# Editing a minibinder against a Meiothermus YlxR domain-containing protein

## The starting design

The starting design was a helical minibinder of 91 residues, modelled against a YlxR domain-containing protein from Meiothermus. All structures and binding effects described here were computed, and none was measured.

Target sequence: MPGKHIPIRQCVACRTRRPKRELLRIVLGEAGPVIDPTGRRPGRGAYVCPDNPECWSEKKLRRFAGAKATELSQALRTLLEGLLPRPS

Starting binder sequence: MSALRRLKVRMAIAHVDMIIRRIRAAAKRDPGNYEPPSIAEDLEYIRRSLVRYGGVLRENILRVREDIRIADPEEGRKVEANFVAVLRLLQ

Predicted complex (target, then binder):
Amino acid sequence: MPGKHIPIRQCVACRTRRPKRELLRIVLGEAGPVIDPTGRRPGRGAYVCPDNPECWSEKKLRRFAGAKATELSQALRTLLEGLLPRPS
Amino acid sequence: MSALRRLKVRMAIAHVDMIIRRIRAAAKRDPGNYEPPSIAEDLEYIRRSLVRYGGVLRENILRVREDIRIADPEEGRKVEANFVAVLRLLQ
Repeated sequence: MPGKHIPIRQCVACRTRRPKRELLRIVLGEAGPVIDPTGRRPGRGAYVCPDNPECWSEKKLRRFAGAKATELSQALRTLLEGLLPRPS
Repeated sequence: MSALRRLKVRMAIAHVDMIIRRIRAAAKRDPGNYEPPSIAEDLEYIRRSLVRYGGVLRENILRVREDIRIADPEEGRKVEANFVAVLRLLQ
């Protein structure tokens, strides 16, 4: 029966496939990657896990972000580190 | 139910197939855009739903249309007529 389709995307860092709504979009702008929390910025996009700090390492981001991987890693940590759920 | 409905579904599938071909070609031309391969998978879902059930939820069509417009605005413009046709055929 026809049902609601849940779009799946792949995290560029860990390659885990997850529902799109669970991932943070990164847009590749002319000056490098831009974090796009609403998902509405036009342009070439990729996704990263917002809940796994290992996905924010510059090493894992280099294939996508190239020379800007360090800046992207720092921006992701600044944006997301205080939003992580508390450990239980 | 009817022969007319079956024809409209076949026509909608043909439009979806054209969109898939364009999106996959765009993916090959620009590997730095990570979205088109996954968007193509969303379109394949729509195609399978049309083949299996003779229908698909309108929201699935509208969402993938918008995802294309955001990820690749030029391709979004090129496939707009196909999306309009699909929506009209499946009313």

The binder sat on a surface rich in basic residues. Its Asp30, Glu35, Glu41, Asp42 and Asp67 formed salt bridges with the target's Arg44, Arg25, Arg17, Arg9 and Lys20. From a loop, binder Tyr34 rested against target Val12, Ala46 and Phe64, while the second and third helices and the loop between them held the target's N-terminal tail. Each step was compared with the working design, the best one found up to that point.

## Step 1: glutamate 35 to serine, serine 49 to methionine

Predicted affinity was far lower, and the variant could not be placed reliably on the target. Binder Glu35, in the second helix, had paired with target Arg25 and hydrogen-bonded to Tyr47 and the Gly45 backbone, whereas Ser49 only grazed target Pro2. Serine is too short and lacks the charge to replace that glutamate, a plausible cause, although the edits were not separated.

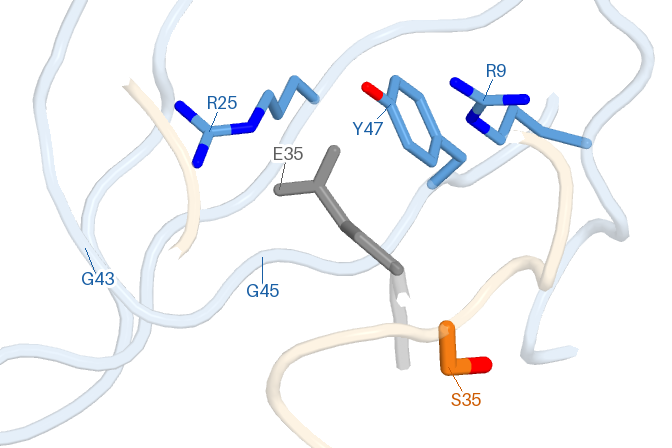
Glutamate 35 to serine, overlaid on the earlier pose near target Arg25, Gly45 and Tyr47, with the old side chain gray, the new one orange and target residues blue. Only one of the repeated predictions is pictured each time, with dashes for its possible hydrogen bonds; the text goes by what most predictions agree on, which may be fewer bonds.

## Step 2: asparagine 60 to methionine, alanine 71 to lysine

These third-helix edits were predicted to weaken binding greatly, leaving no dependable pose. Binder Asn60 had hydrogen-bonded to the backbone of target Gly3 and His5, which a methionine side chain cannot reproduce. Lys71 may also have been repelled, since it put positive charge near target Arg25 and Arg44.

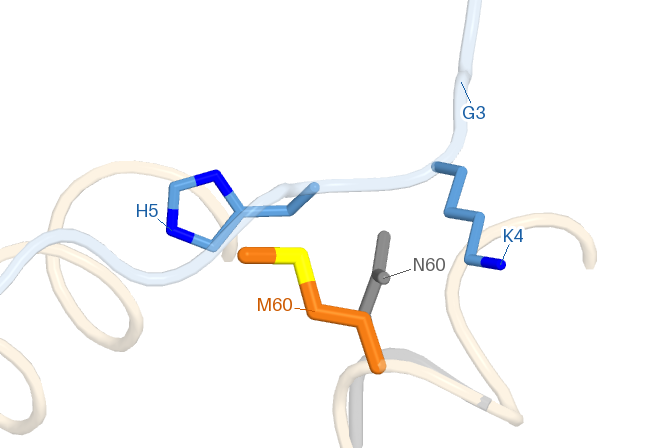
Asparagine 60 to methionine, overlaid on the earlier pose beside target Gly3, Lys4 and His5.

## Step 3: serine 38 to glycine, isoleucine 39 to leucine

Predicted binding was improved, and this variant became the working design. In the second helix, Ser38 had leaned against target Arg9, and Gly38 instead hydrogen-bonded to it through the backbone. Removing the side chain may have let the arginine reach the main chain. Leu39 stayed as marginal to Arg9 as isoleucine had been, but a contribution could not be excluded. Binder Glu35 gained contact with target Arg44, while Asn33 and Tyr34 lost their hydrogen bonds to target Gly45.

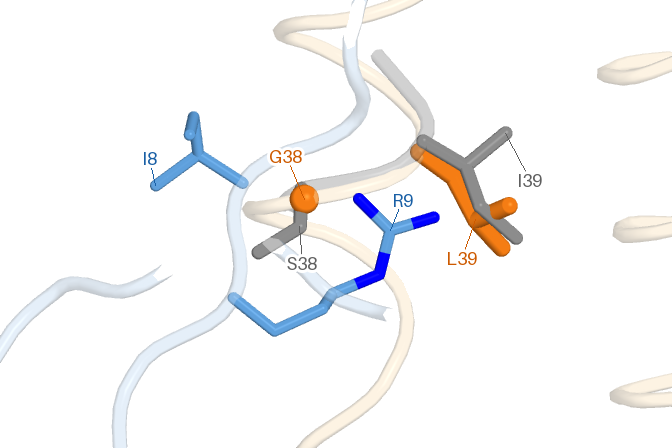
Serine 38 to glycine and isoleucine 39 to leucine, with target Ile8 and Arg9.

## Step 4: tyrosine 45 to phenylalanine, glutamate 59 to leucine

The pair was computed to be highly unfavorable, and the binding mode became uncertain. Binder Tyr45 had lain against target His5 and hydrogen-bonded to the Gly3 backbone, and Glu59 had touched target Lys4. Losing both the hydroxyl and a negative charge probably loosened the hold on this polar tail.

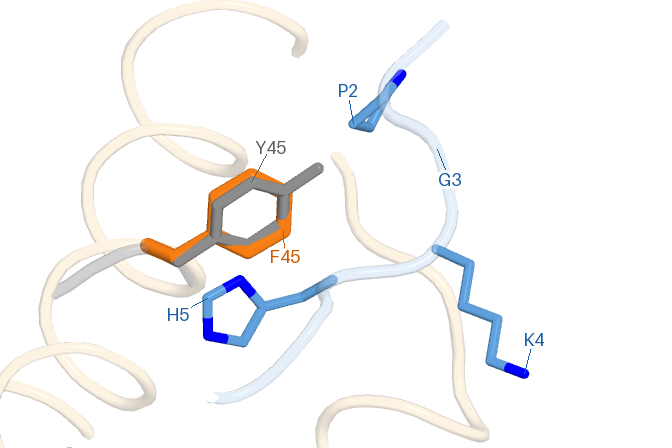
Tyrosine 45 to phenylalanine, overlaid on the earlier pose by target Gly3 and His5.

## Step 5: asparagine 33 to glutamate, glutamate 35 to alanine

Predicted affinity fell sharply. Ala35 made no lasting contact, and Glu33, in the preceding loop, took over the old glutamate's partners, target Arg25, Gly45 and Tyr47. Binder Tyr34 left target Val12, Ala46 and Phe64 for Arg44. The site thus appeared to attract a carboxylate, but supplying it from position 33 seemed to pull the loop out of register.

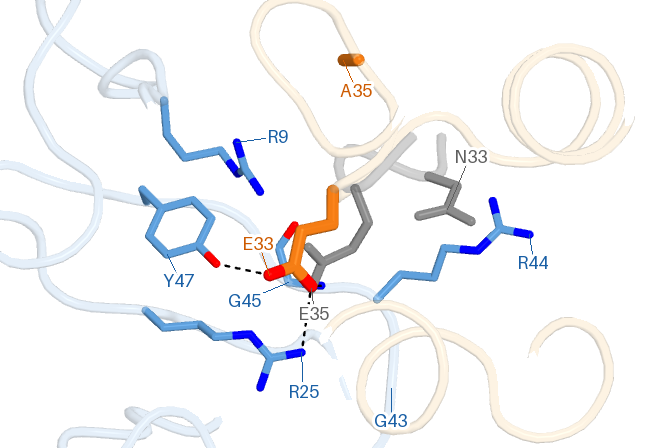
Asparagine 33 to glutamate and glutamate 35 to alanine, with the old binder overlaid on the new pose near target Arg25, Gly45 and Tyr47.

## Step 6: tyrosine 34 to histidine

This single edit greatly reduced predicted binding, and no reliable complex emerged. Tyrosine had covered the nonpolar patch formed by target Val12, Ala46 and Phe64. The smaller, more polar histidine ring presumably covered it poorly.

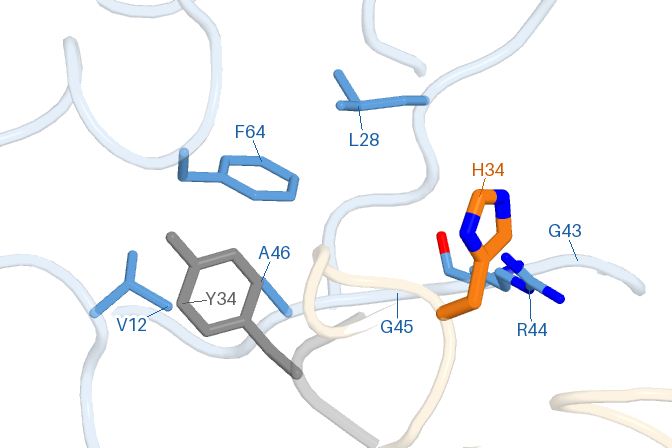
Tyrosine 34 to histidine, overlaid on the earlier pose near target Val12, Ala46 and Phe64.

## Step 7: leucine 57 to valine, aspartate 67 to glutamate

Predicted affinity was much lower, with no well-defined pose. Binder Leu57 had reached from a loop to target Gly3 and Lys4, and Asp67, in the third helix, had bridged target Arg9 and Lys20. Both edits preserved chemical character, so the shorter valine or the longer glutamate may have spoiled a close geometric fit.

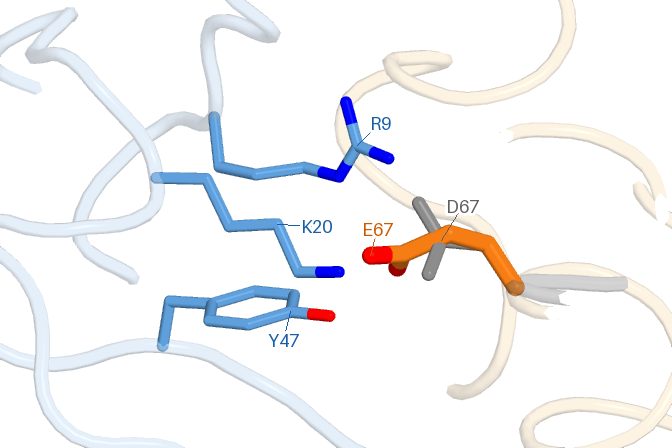
Aspartate 67 to glutamate, overlaid on the earlier pose with target Arg9 and Lys20.

## Step 8: isoleucine 70 to methionine, alanine 71 to leucine

The edits were predicted to weaken binding substantially. Met70 still touched target Arg40 but lacked the main-chain hydrogen bond that Ile70 had made with Gly43, and Leu71 only brushed Gly43. Binder Asn33 regained its bond to target Gly45, but Glu35 lost its own, along with its Arg44 contact, and Asp42 parted from target Pro7. Added bulk at the end of the third helix may have shifted the binder.

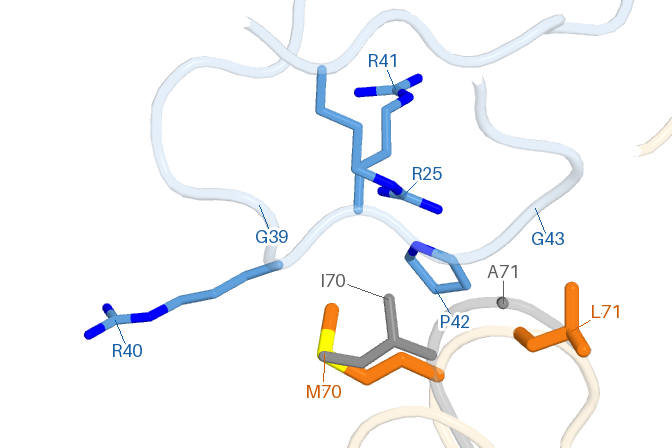
Isoleucine 70 to methionine and alanine 71 to leucine, near target Arg40 and Gly43.

## Step 9: tyrosine 34 to phenylalanine, aspartate 42 to glutamine

Predicted binding dropped steeply, and the model found no convincing placement. Binder Asp42, in the second helix, had hydrogen-bonded to target His5 and formed a salt bridge with Arg9, which neutral glutamine cannot do. Phe34 kept the ring suited to the nonpolar patch, making the lost charge a likely suspect, though the missing hydroxyl could also have mattered.

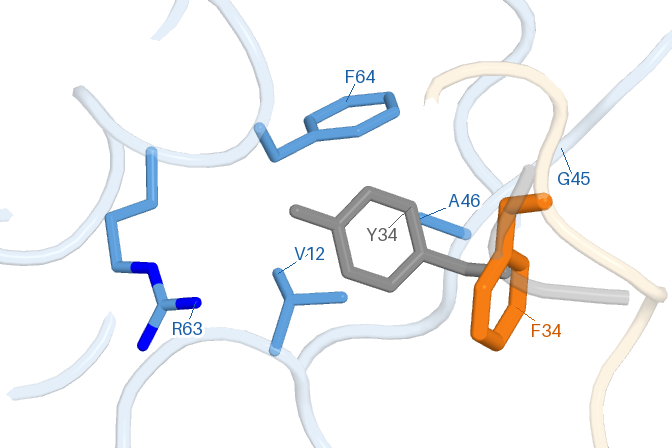
Tyrosine 34 to phenylalanine, overlaid on the earlier pose near target Val12, Ala46 and Phe64.

## Step 10: arginine 63 to glutamate

Predicted affinity rose, and the edit was carried forward. The binder's Arg63, in the third helix, had hydrogen-bonded to the backbone of target His5 and touched Pro7. Glu63 exchanged these contacts for salt bridges with target Lys4 and Lys20, while binder Glu35 lost touch with target Arg44. Reversing the charge beside these lysines likely turned repulsion into attraction.

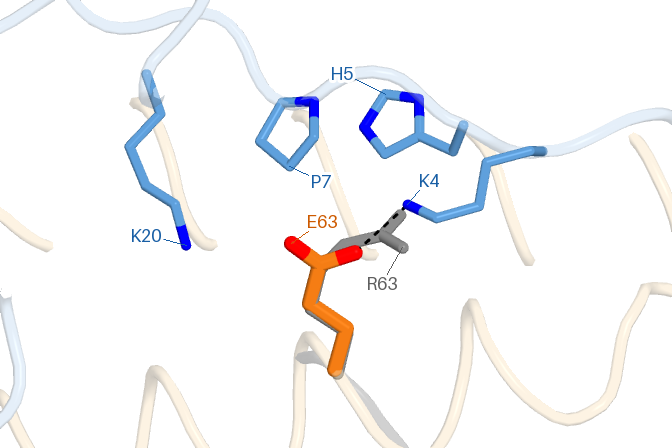
Arginine 63 to glutamate, with target Lys4, His5, Pro7 and Lys20.

## Step 11: aspartate 30 to phenylalanine, tyrosine 34 to asparagine

This combination was computed to be unfavorable. Phe30 lay against target Arg44 but could not keep the aspartate's salt bridge. Asn34 hydrogen-bonded to the backbone of target Gln10 and still touched Ala46, yet no longer reached Val12 or Phe64. The new contacts apparently did not repay the lost charge pairing and nonpolar cover.

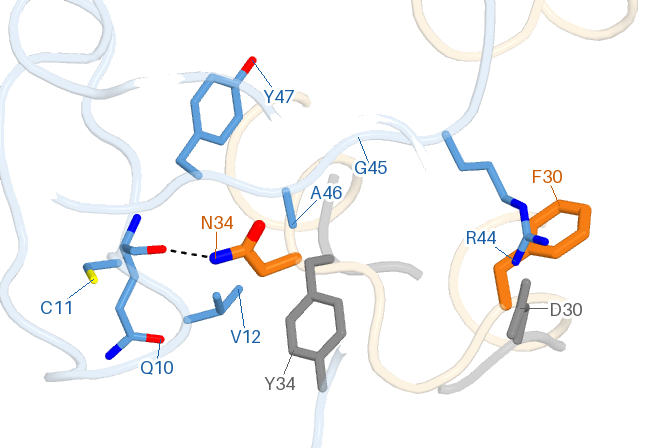
Tyrosine 34 to asparagine and aspartate 30 to phenylalanine, near target Gln10, Val12, Arg44 and Ala46.

## Step 12: leucine 39 to tyrosine, glutamate 59 to aspartate

Predicted affinity fell a long way. Tyr39 made fuller contact with target Arg9, while the shorter Asp59 no longer held Lys4. Binder Asp30, Asn33 and Pro37 gained contacts with target Arg44, Gly45 and Ile8, respectively, but Tyr34 came away from its nonpolar patch. As in step 5, a rearranged interface may have cost more than it gained.

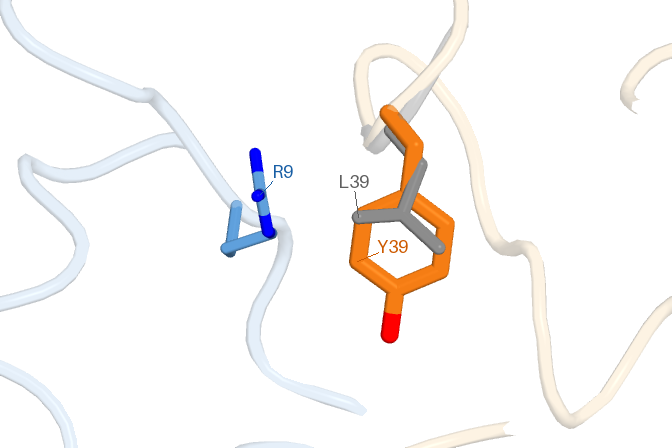
Leucine 39 to tyrosine, beside target Arg9.

## Step 13: leucine 39 to lysine, proline 73 to glutamine

Predicted binding was greatly reduced. Lys39 remained at the fringe of target Arg9, and Gln73, in the fourth helix, lost the proline's faint contact with target Pro42. Binder Glu35 also lost its hydrogen bond to target Tyr47. These small changes did not fully explain the drop, although repulsion between the lysine and Arg9 may have contributed.

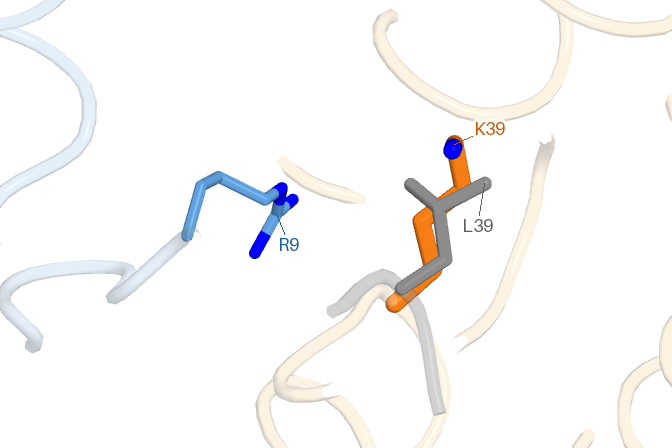
Leucine 39 to lysine, beside target Arg9.

## Step 14: valine 86 to isoleucine

Predicted binding was essentially unchanged, and the edit was not kept. Neither side chain at this fourth-helix position engaged the target, consistent with little effect from an extra carbon away from the interface.

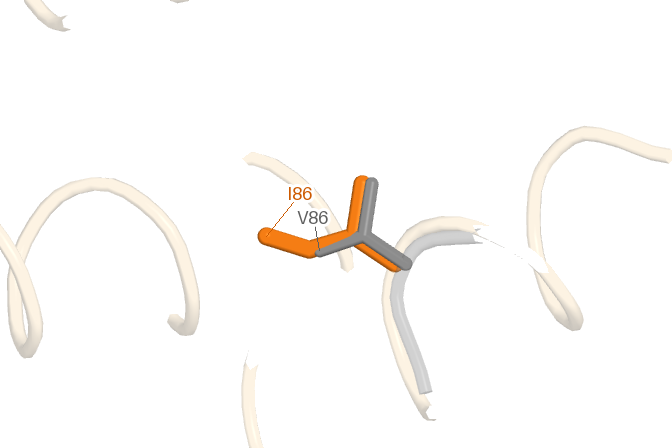
Valine 86 to isoleucine, with no target residue close enough to be drawn.

## Step 15: glutamate 59 to asparagine, isoleucine 70 to phenylalanine

The pair was predicted to weaken binding severely, and the pose was unresolved. Asn59 removed the negative charge beside target Lys4. Phe70 put a bulky ring where isoleucine had fitted against target Arg40, with its backbone bonded to Gly43. Either edit could have been responsible.

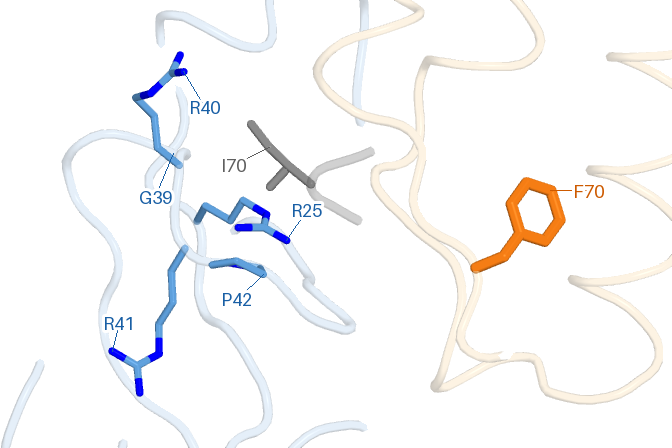
Isoleucine 70 to phenylalanine, overlaid on the earlier pose near target Arg40 and Pro42.

## Step 16: tyrosine 34 to leucine, glutamate 66 to tryptophan

Predicted affinity was far lower, and no trustworthy pose was obtained. Leucine was nonpolar but lacked the tyrosine's reach and flat ring for covering target Val12, Ala46 and Phe64. Binder Glu66, in the third helix, had formed a salt bridge with target Arg40 in the working design, and tryptophan removed that charge. Both losses may have counted.

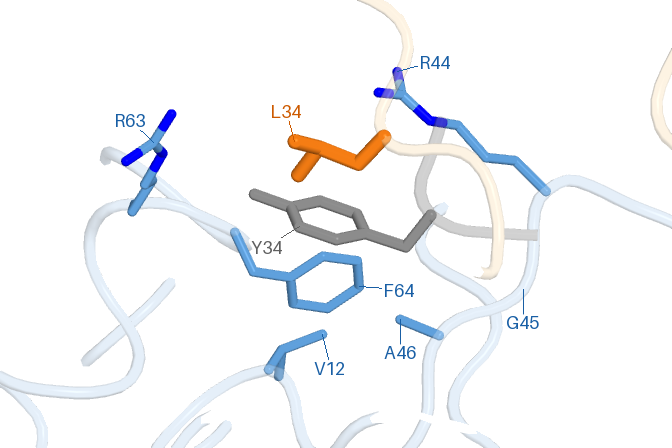
Tyrosine 34 to leucine, near target Val12, Ala46 and Phe64.

## Step 17: aspartate 30 to tryptophan, tyrosine 34 to tryptophan

The edits lowered predicted affinity. Trp34 kept contact with target Val12, Ala46 and Phe64 and extended to the target's Arg63. Trp30 rested on target Arg44 in place of the salt bridge. That bridge was also lost in step 11, which suggested that it mattered, but the effect of Trp34 alone remained unknown.

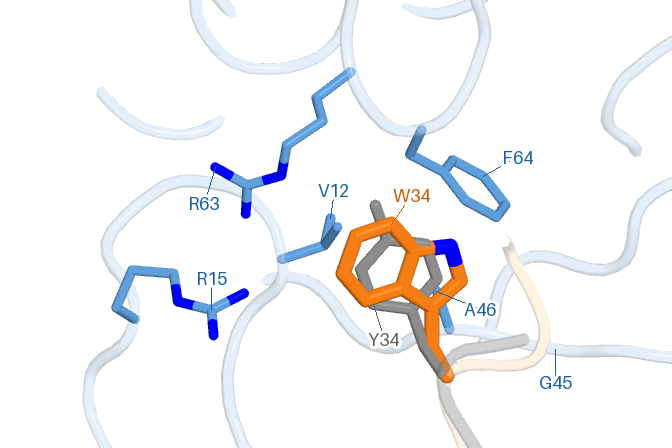
Tyrosine 34 to tryptophan, with target Val12, Ala46, Arg63 and Phe64.

## Step 18: proline 36 to histidine, glycine 55 to alanine

Predicted affinity was higher, and the variant became the working design. Position 36, in the second helix, had no steady target contact before or after, and Ala55, in a loop, only skimmed target Pro2, as glycine had. Binder Asp30 gained packing against target Arg44 and Asn33 a hydrogen bond to the Gly45 backbone, while Glu63 lost its bridge to target Lys20. Direct contacts did not explain the gain, which may have come from altered backbone preferences.

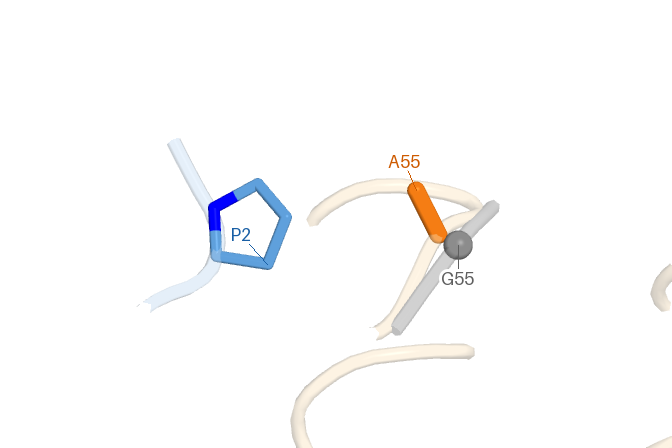
Glycine 55 to alanine, beside target Pro2.

## The final design

The best design carried five edits: serine 38 to glycine, isoleucine 39 to leucine, arginine 63 to glutamate, proline 36 to histidine and glycine 55 to alanine. Its predicted binding was much improved over the start, and its interface was modelled with confidence.

Final binder sequence: MSALRRLKVRMAIAHVDMIIRRIRAAAKRDPGNYEHPGLAEDLEYIRRSLVRYGAVLRENILEVREDIRIADPEEGRKVEANFVAVLRLLQ

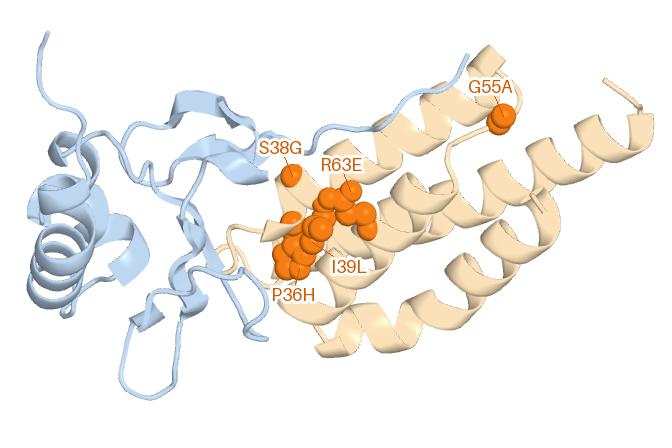
The final complex, with the target pale blue, the binder pale orange and side chains that differ from the start as orange spheres.

## What this target wants from a binder

The predictions favored well-placed acidic side chains facing the target's basic residues: Asp30 at Arg44, Glu35 at Arg25, Glu41 at Arg17, Asp42 at Arg9, Glu63 at Lys4, and Asp67 at Arg9 and Lys20. They also favored a large aromatic residue at binder position 34, over target Val12, Ala46 and Phe64, where no variant surpassed tyrosine. Along the target's tail, the best design retained Tyr45 and Asn60 for backbone hydrogen bonds, with Tyr53, Leu57 and Glu59 providing packing. Gly38 offered its backbone to target Arg9, and Ile70 fitted against Arg40.

Predicted binding suffered in variants that removed or resized interface acids, added lysine near target arginines, enlarged positions 70 or 71, or dislodged Tyr34. Most of those edits came in pairs, so the firmest single-position lessons from the predictions were to prefer tyrosine over histidine at 34 and glutamate over arginine at 63.